# Reading an interface: a minibinder against a DUF4251 protein

The binder covered a largely hydrophobic face of β-strands on its target, a DUF4251 domain-containing protein from Lewinellaceae. Loops bordered this face, and charged side chains lay around its rim. All structures and effects on binding described here came from a structure prediction model, not from laboratory experiments.

Target sequence: MNKFMPLTIGLVMLSLGLSAQTLGEKYQLPEEPGELRADGVYQLPASLLPDKKDDLNAFFRFYPDGTFIVYHSRVSPKTKPEVFQTNCNFQYVSSAPAPFNKDYTLKTSGNISRARIAYPDKAVLLEFDVRKDVIATTVRTLDLDGKLIGQTTQYVMHFQQITWPAGSGN

Starting minibinder, 67 residues: MYKVYKVRVIAKRIDGDDDELYEITMDVLADLPEFLIFLGVNNMLRERGFVVKDMDIDNNIREIEVN

Predicted starting complex, target first:
Amino acid sequence: MNKFMPLTIGLVMLSLGLSAQTLGEKYQLPEEPGELRADGVYQLPASLLPDKKDDLNAFFRFYPDGTFIVYHSRVSPKTKPEVFQTNCNFQYVSSAPAPFNKDYTLKTSGNISRARIAYPDKAVLLEFDVRKDVIATTVRTLDLDGKLIGQTTQYVMHFQQITWPAGSGN
Amino acid sequence: MYKVYKVRVIAKRIDGDDDELYEITMDVLADLPEFLIFLGVNNMLRERGFVVKDMDIDNNIREIEVN
């Protein structure tokens, strides 16, 4: 028997005087190649919600075995490292609903690591260009014929170190 | 003005009965790739005590204003 109770979570949106000014940023990647670091997370600065007060950032954690997860948080590792030490792990994030693949595996060549996330009607390609403590992350979505859906998106991710608890491995 | 997708989620409370399901709707920014929307919405709802069982993104773009 399936009971269904509608619930609308009302996000509190404060009406603030906004000054529009996000300067178009120049991506200044270090020229030096780097290696993926496993002793922390890489923050992807992407807003999820229109209300920036509840903004979540995505944090990529790369494991030495070539897997990775994405953990979203409103706080940073600097201010609340214990939140990451508790929740930024494979067991917590792998409960994401289908159809999302929970096993993200990298194929690495030099300072470039790639992952493919397959869906029934499309694929998402991730490319991580590692430069010191910065990753240029490229996202492409392709249909089944290999044609780009929408636009290629690029983000610049910055590393933040976290001391992981013993046994926090994948 | 923000361009958004409407996201509709079927969820249960973390400590609730498996047959007690909730429908939750929200607007998310339309310039994010879908996999980040799914992961972000899932994490946000888990922080609020829900386990996501299903999620639908209506990728018909709507414009909204936040004042």

In the starting model, the binder's helix laid F35, L36 and L39 against target residues including L44, V70, V124 and L126. The binder's second strand met the target loop running from A46 to P50, while binder E34 and E47 formed salt bridges with target K122 and R74, respectively.

A script chose the mutations, all of them in the binder. Each candidate was compared with the parent sequence, meaning the best design up to that point.

## 1. D27Y/L32K/N43S

D27Y/L32K/N43S was predicted to destabilize the complex greatly and was discarded. In the parent, strand residue D27 grazed target L49 and P50, loop residue L32 rested on target A46 and L48, and helix residue N43 hydrogen-bonded to the backbone of target H72. The candidate could not be placed reliably on the target. A lysine charge in a nonpolar contact was a plausible cause, but the mutations were not tested separately.

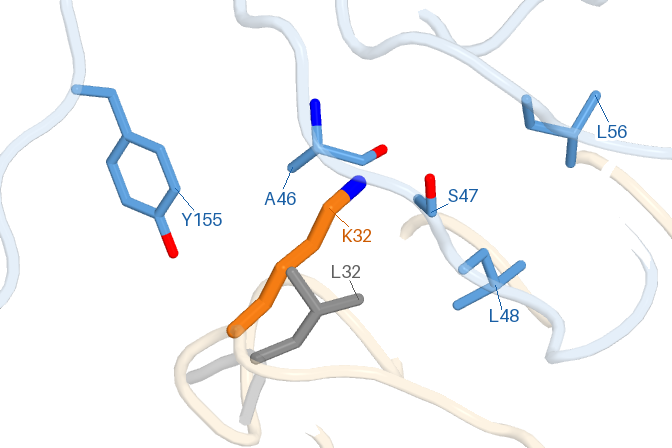
L32K laid onto the parent's pose, with the old side chain in gray, the new one in orange and target residues, including A46, L48 and Y155, in blue. Dashes in these pictures mark polar contacts in a single prediction; the text counts only contacts that most of the models share.

## 2. L29Y/F35V/G40H

L29Y/F35V/G40H scored far below the parent sequence. Binder L29, on the second strand, had lain along target S47 through P50. In the helix, F35 had covered target I117, V124 and L126, and G40 had skimmed target L48, L56 and H72. No dependable arrangement emerged for the candidate. Valine may have underfilled the phenylalanine's space, or either new ring may have crowded its neighbors.

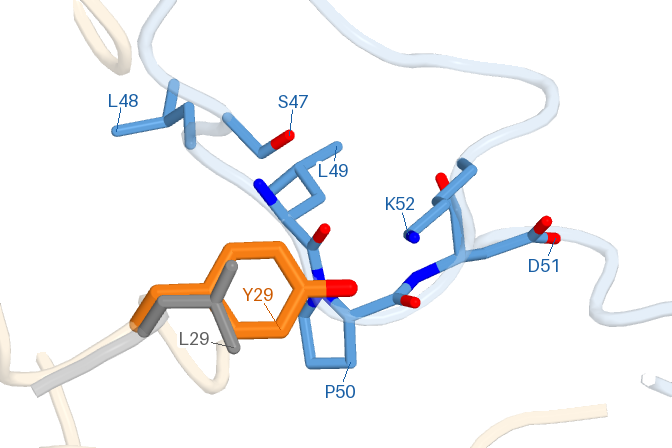
L29Y superimposed on the parent's pose, beside target S47 through K52.

## 3. F38Q

F38Q left predicted binding essentially unchanged, so the parent was retained. This helix position leaned on target F100 with either side chain, and glutamine added a hydrogen bond to target Y119. The aromatic ring therefore seemed dispensable, perhaps because the polar contact made up for the smaller nonpolar surface.

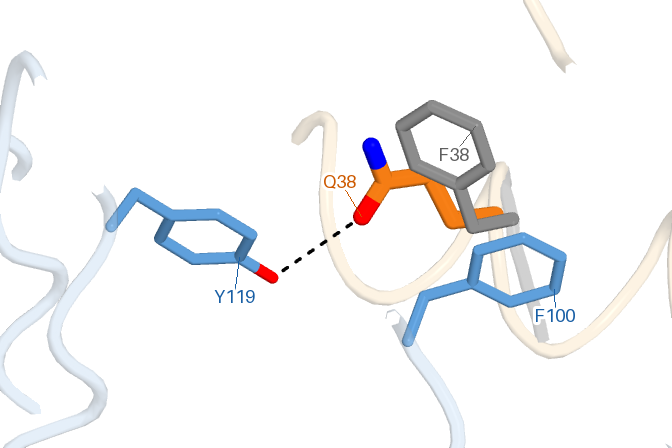
F38Q with target F100 and Y119.

## 4. G40Y

G40Y was predicted to impair binding and was not kept. Glycine had let the binder's helix lie near target L48, L56 and H72 with only light contact, whereas with tyrosine the binder's placement became uncertain. This single change suggested that there was too little room for a ring: a residue with little contact can still matter by being small.

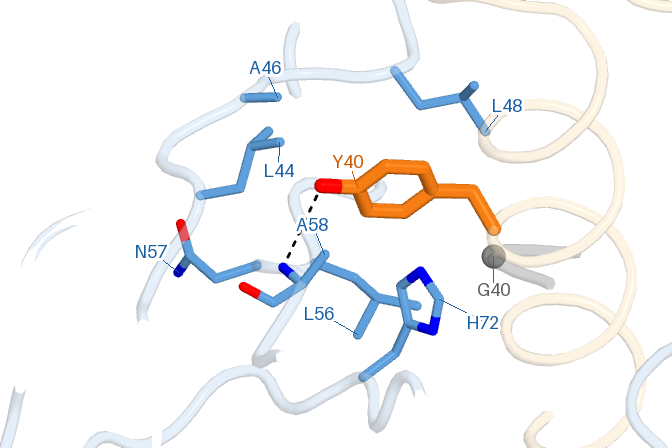
G40Y among target residues including L44, L48, L56 and H72.

## 5. L29I/L32I/I37L

L29I/L32I/I37L was strongly disfavored by the calculation. All three original residues had touched target L48, helix residue I37 only lightly, and L29 had also shared a backbone hydrogen bond with it. The candidate yielded no trustworthy interface. Leucine and isoleucine have the same composition but branch at different carbons, so shape or backbone preference probably mattered, although the responsible position remained unknown.

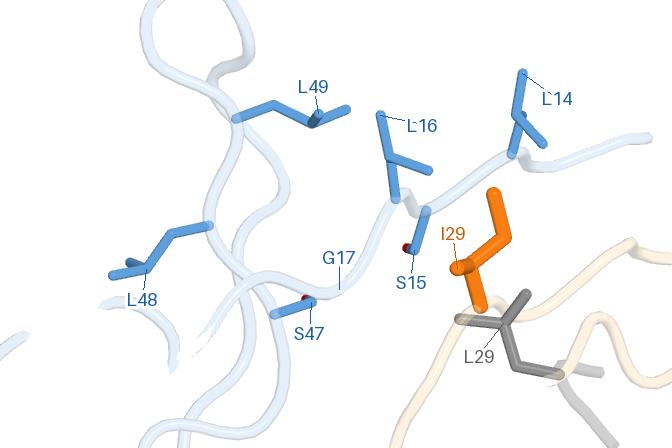
L29I with target S47, L48, L49 and the stretch from L14 to G17.

## 6. D27Y/I37T/N67D

D27Y/I37T/N67D was predicted to bind much more weakly, and the parent stayed in place. Binder D27 and I37 had only brushed the target, and the C-terminal N67 had made no consistent contact. The candidate had no well-defined position, which such marginal contacts did not explain. An effect on the binder's own fold was possible.

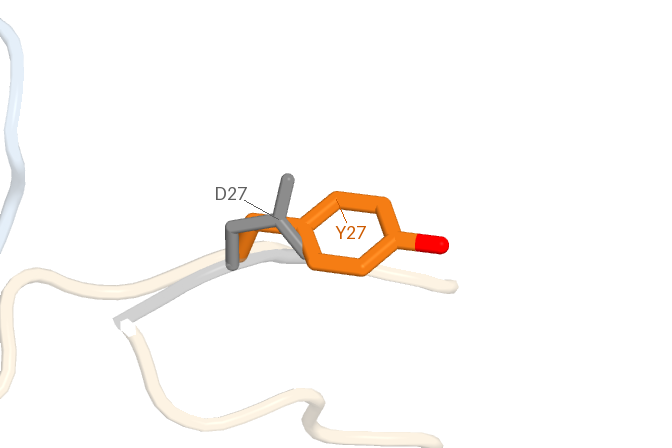
D27Y overlaid on the parent's pose, with no target residue near enough to draw.

## 7. D19E/L39A/G40V

D19E/L39A/G40V was predicted to impair binding severely. Loop residue D19 had no regular partner on the target, but L39 had pressed against target V70, with G40 next to it in the helix. The new contacts could not be read with confidence. Alanine may have left a cavity, and valine may have crowded position 40, as suspected for histidine and tyrosine.

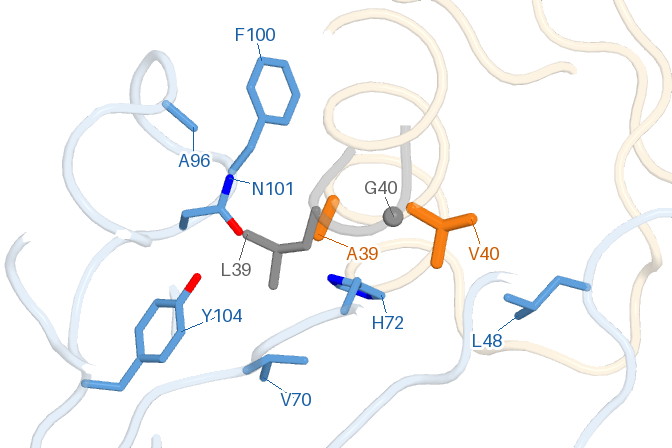
L39A/G40V with target residues including L48, V70, H72 and F100.

## 8. E23R/F35W/F38Y

E23R/F35W/F38Y scored below the parent sequence and was set aside. Binder W35 kept the contacts with target I117, V124 and L126 and also reached target F60 and V70. Binder Y38 stayed on target F100, and strand position 23 remained without a steady partner. The binder shifted, possibly to accommodate the larger tryptophan. Whichever mutation was responsible, wider contact at position 35 did not ensure a better prediction.

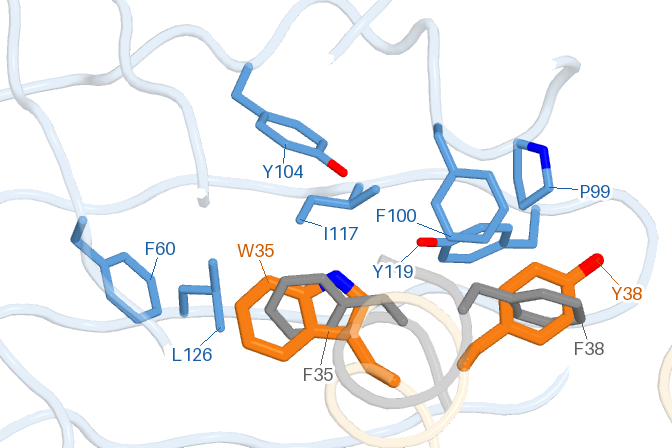
F35W/F38Y with target residues including F60, F100, I117 and L126.

## 9. F35L

F35L was predicted to destabilize the complex, so phenylalanine was retained. Leucine still touched target I117 but no longer reached target V124 or L126. The binder moved, and its R46 lost a hydrogen bond to the backbone of target Y92. Hydrophobicity alone was apparently insufficient here, and the size and flatness of phenylalanine may have helped seat the whole helix.

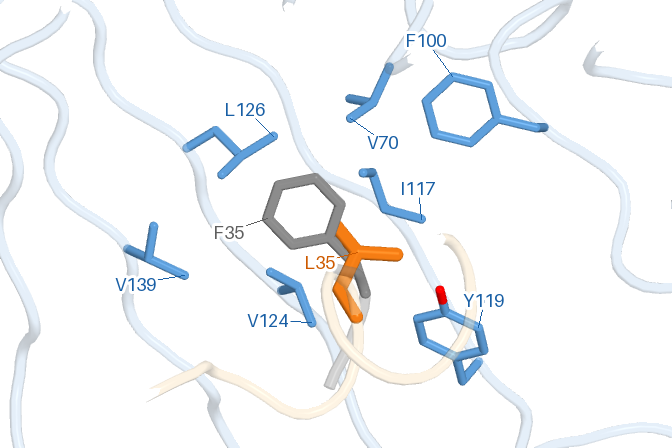
F35L with target residues including I117, V124, L126 and V139.

## 10. E34K/F35R/E47A

E34K/F35R/E47A was heavily disfavored by the calculation. The parent's two glutamates had paired with target K122 and R74, and F35 had occupied the hydrophobic patch. The model found no convincing placement for the candidate. Each helix mutation had a plausible cost: K34 would face a like charge, R35 would bring charge into a nonpolar site, and A47 could not form a salt bridge.

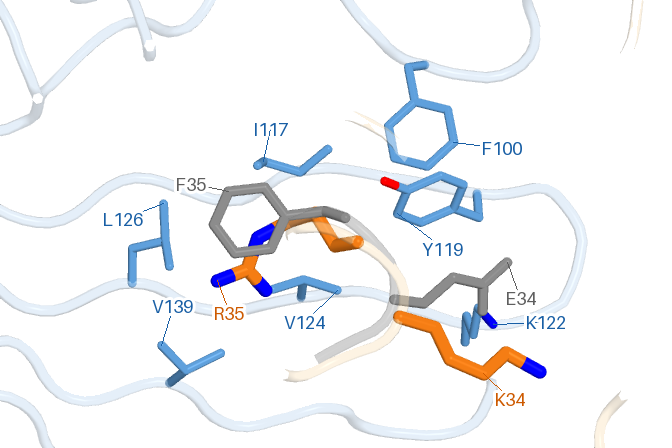
E34K/F35R laid onto the parent's pose, with target residues including I117, K122, V124 and L126.

## 11. L21V/E23K/L32A

L21V/E23K/L32A scored far below the parent, which was still the starting design. Neither loop residue L21 nor strand residue E23 had engaged the target steadily, whereas L32 had covered target A46 and L48. The candidate's binding mode was unresolved. Loss of the leucine's packing was the most direct explanation, though the other mutations could have contributed.

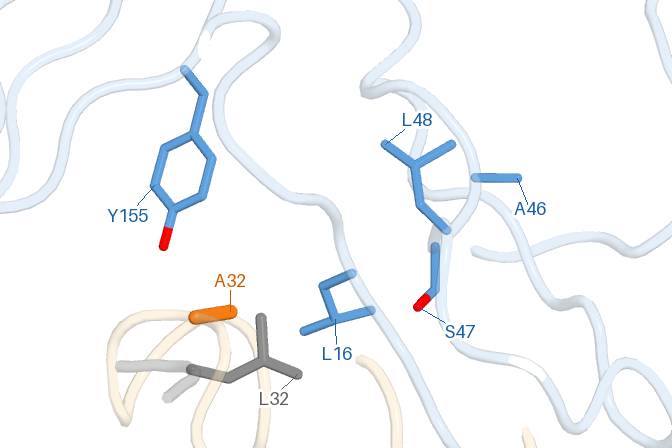
L32A with target residues including A46, S47, L48 and Y155.

## 12. E23L

E23L was predicted to bind more weakly and was dropped. Neither glutamate nor leucine made lasting contact with the target, so the interface offered no explanation. The result also cautioned against blaming only interface residues in candidates 8 and 11, both of which had altered position 23.

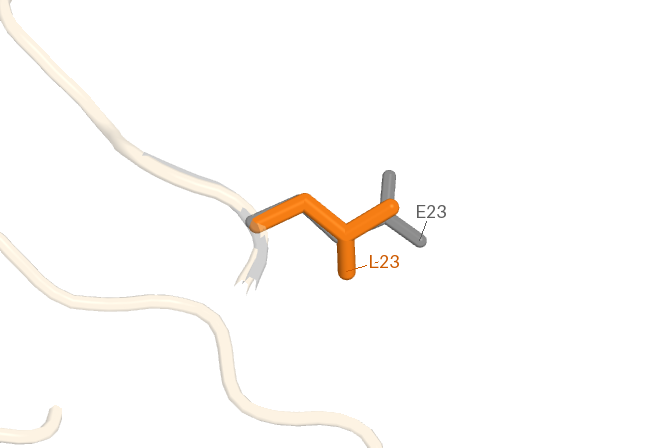
E23L with the parent binder laid onto the candidate's pose and no target residue within drawing range.

## 13. L29N

L29N was predicted to improve binding, and this candidate became the parent sequence. Leucine had lain against target S47 through P50. Asparagine kept the backbone-to-backbone hydrogen bond with target L48 and added a hydrogen bond to the backbone of target S47, while binder V4 gained contact with target P50. Loops often expose backbone groups, and the small amide probably complemented these better than a hydrocarbon side chain could.

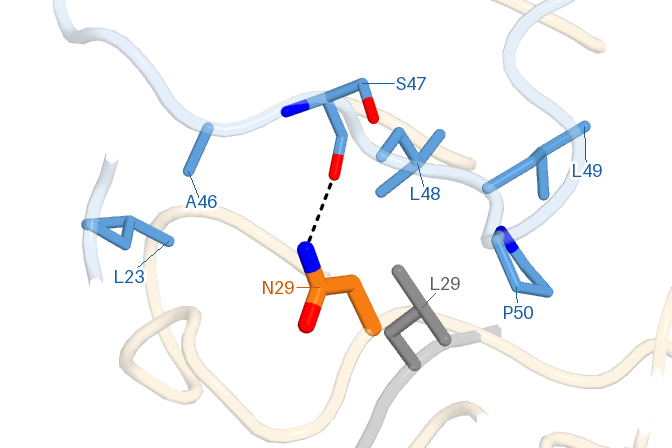
L29N with target residues including A46 through P50.

## 14. Y2K/E34D/N43D

Y2K/E34D/N43D was predicted to stabilize the complex, and all three mutations were carried forward alongside N29. On the first strand, K2 rested on target P50 as tyrosine had. The shorter D34 preserved the salt bridge with target K122. Binder D43 kept its packing and backbone hydrogen bond with target H72 and added a bond to the histidine side chain.

Elsewhere, binder N29 gained a hydrogen bond to the backbone of target L49, and binder V66 lost contact with target D51. The added hydrogen bonds may have helped, but no single mutation could be credited.

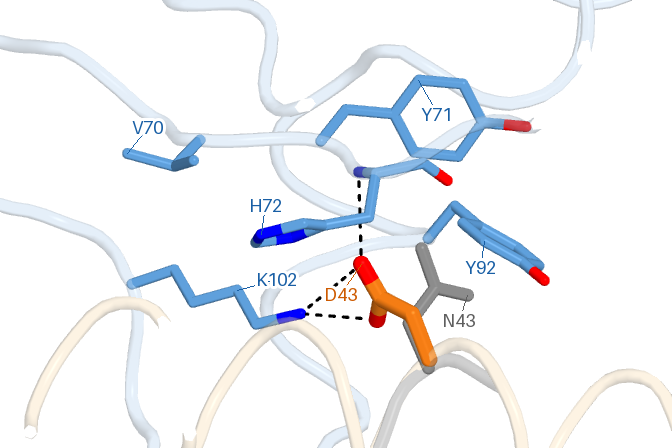
N43D with target V70, Y71, H72, Y92 and K102.

## 15. D43A/N59F/N60E

D43A/N59F/N60E was predicted to bind more tightly and replaced the parent. Alanine gave up the hydrogen bonds to target H72 but remained against it. In a binder loop, F59 reached target I149 and G150, where asparagine had made no steady contact; position 60 had none before or after.

Binder P33, D34 and F35 gained contacts with target T153, T141 and V139, respectively, while F35 left target I117 and binder F38 left target Y119. New nonpolar packing may have outweighed the lost hydrogen bonds, whose benefit is often offset by the cost of removing water from polar groups. The individual contributions were not separated.

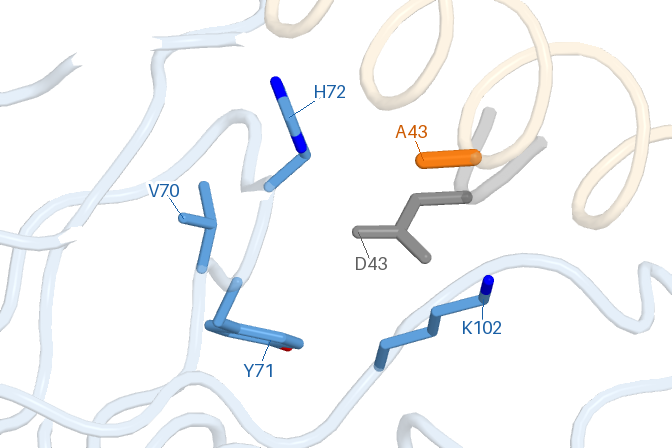
D43A with target V70, Y71, H72 and K102.

## 16. D27N

D27N scored about level with the parent sequence and was not adopted. Both side chains only grazed target L49 and P50, suggesting that the negative charge mattered little at this peripheral strand position.

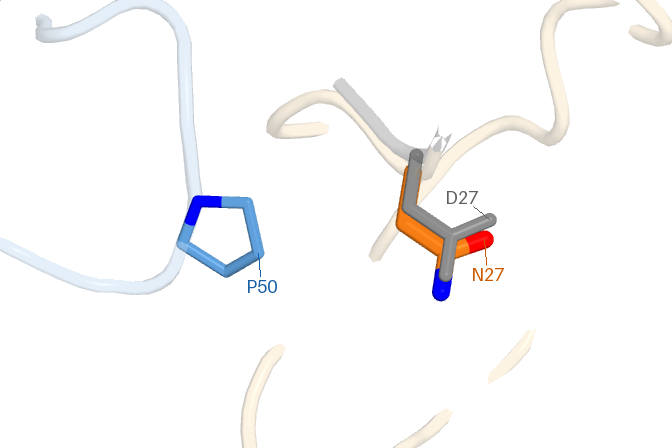
D27N beside target P50.

## 17. N29D

N29D was predicted to destabilize the complex sharply, so asparagine stayed. Binder N29 had hydrogen-bonded to the side chain of target S47 and the backbones of target S47, L48 and L49. Aspartate instead formed a salt bridge with target K52, and the binder shifted. Its V28 and L32 replaced its K2 and V4 against target P50, and V28 lost target L48.

Unlike an amide, a carboxylate cannot donate hydrogen bonds to backbone carbonyls, and its charge may have drawn it toward the lysine. The difference between aspartate and asparagine, negligible at position 27, was large here.

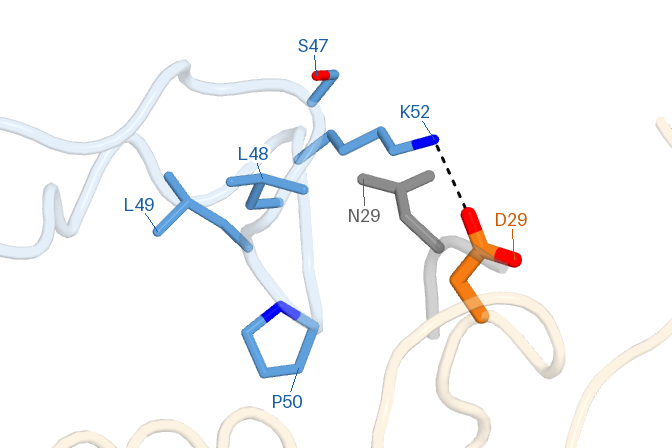
N29D with target S47, L48, L49, P50 and K52.

## The resulting design

Candidate 15 was the best overall. It carried Y2K/L29N/E34D/N43A/N59F/N60E relative to the starting design, scored far above that design, and had a confidently predicted interface.

Final sequence: MKKVYKVRVIAKRIDGDDDELYEITMDVNADLPDFLIFLGVNAMLRERGFVVKDMDIDFEIREIEVN

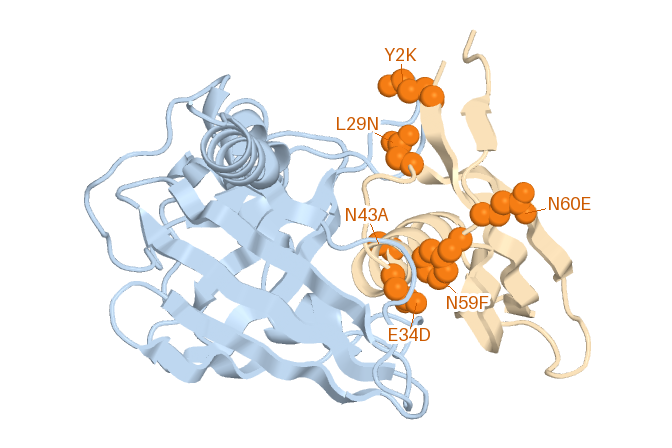
The whole final complex, with the target in pale blue, the binder in pale orange and side chains that differ from the start as orange spheres.

## What this target wants from a binder

Along the target loop from S47 to P50, the predictions favored backbone hydrogen bonding surrounded by packing. Asparagine at binder position 29 was preferred to leucine and strongly preferred to aspartate. Around it, binder V28, L32 and M44 covered target L48, and binder K2, V4, I64 and V66 gathered around target P50.

On the target's strands, the calculation favored phenylalanine at binder position 35, against target V124 and L126, with nonpolar P33, L36 and L39 nearby and glycine at 40. The best design also kept acidic residues at 34 and 47, opposite target K122 and R74. Its A43 against target H72 and F59 against target I149 and G150 were favored as part of a combination. Binder positions 27 and 38 tolerated neutral amides.

The predictions argued against bulk at binder position 40, negative charge at 29, and leucine at 35 or even at the noncontacting position 23. With less certainty, because those mutations came in groups, they also disfavored other replacements of F35, changing L32, I37 or L39, and giving up the acidic partners of the target's basic rim.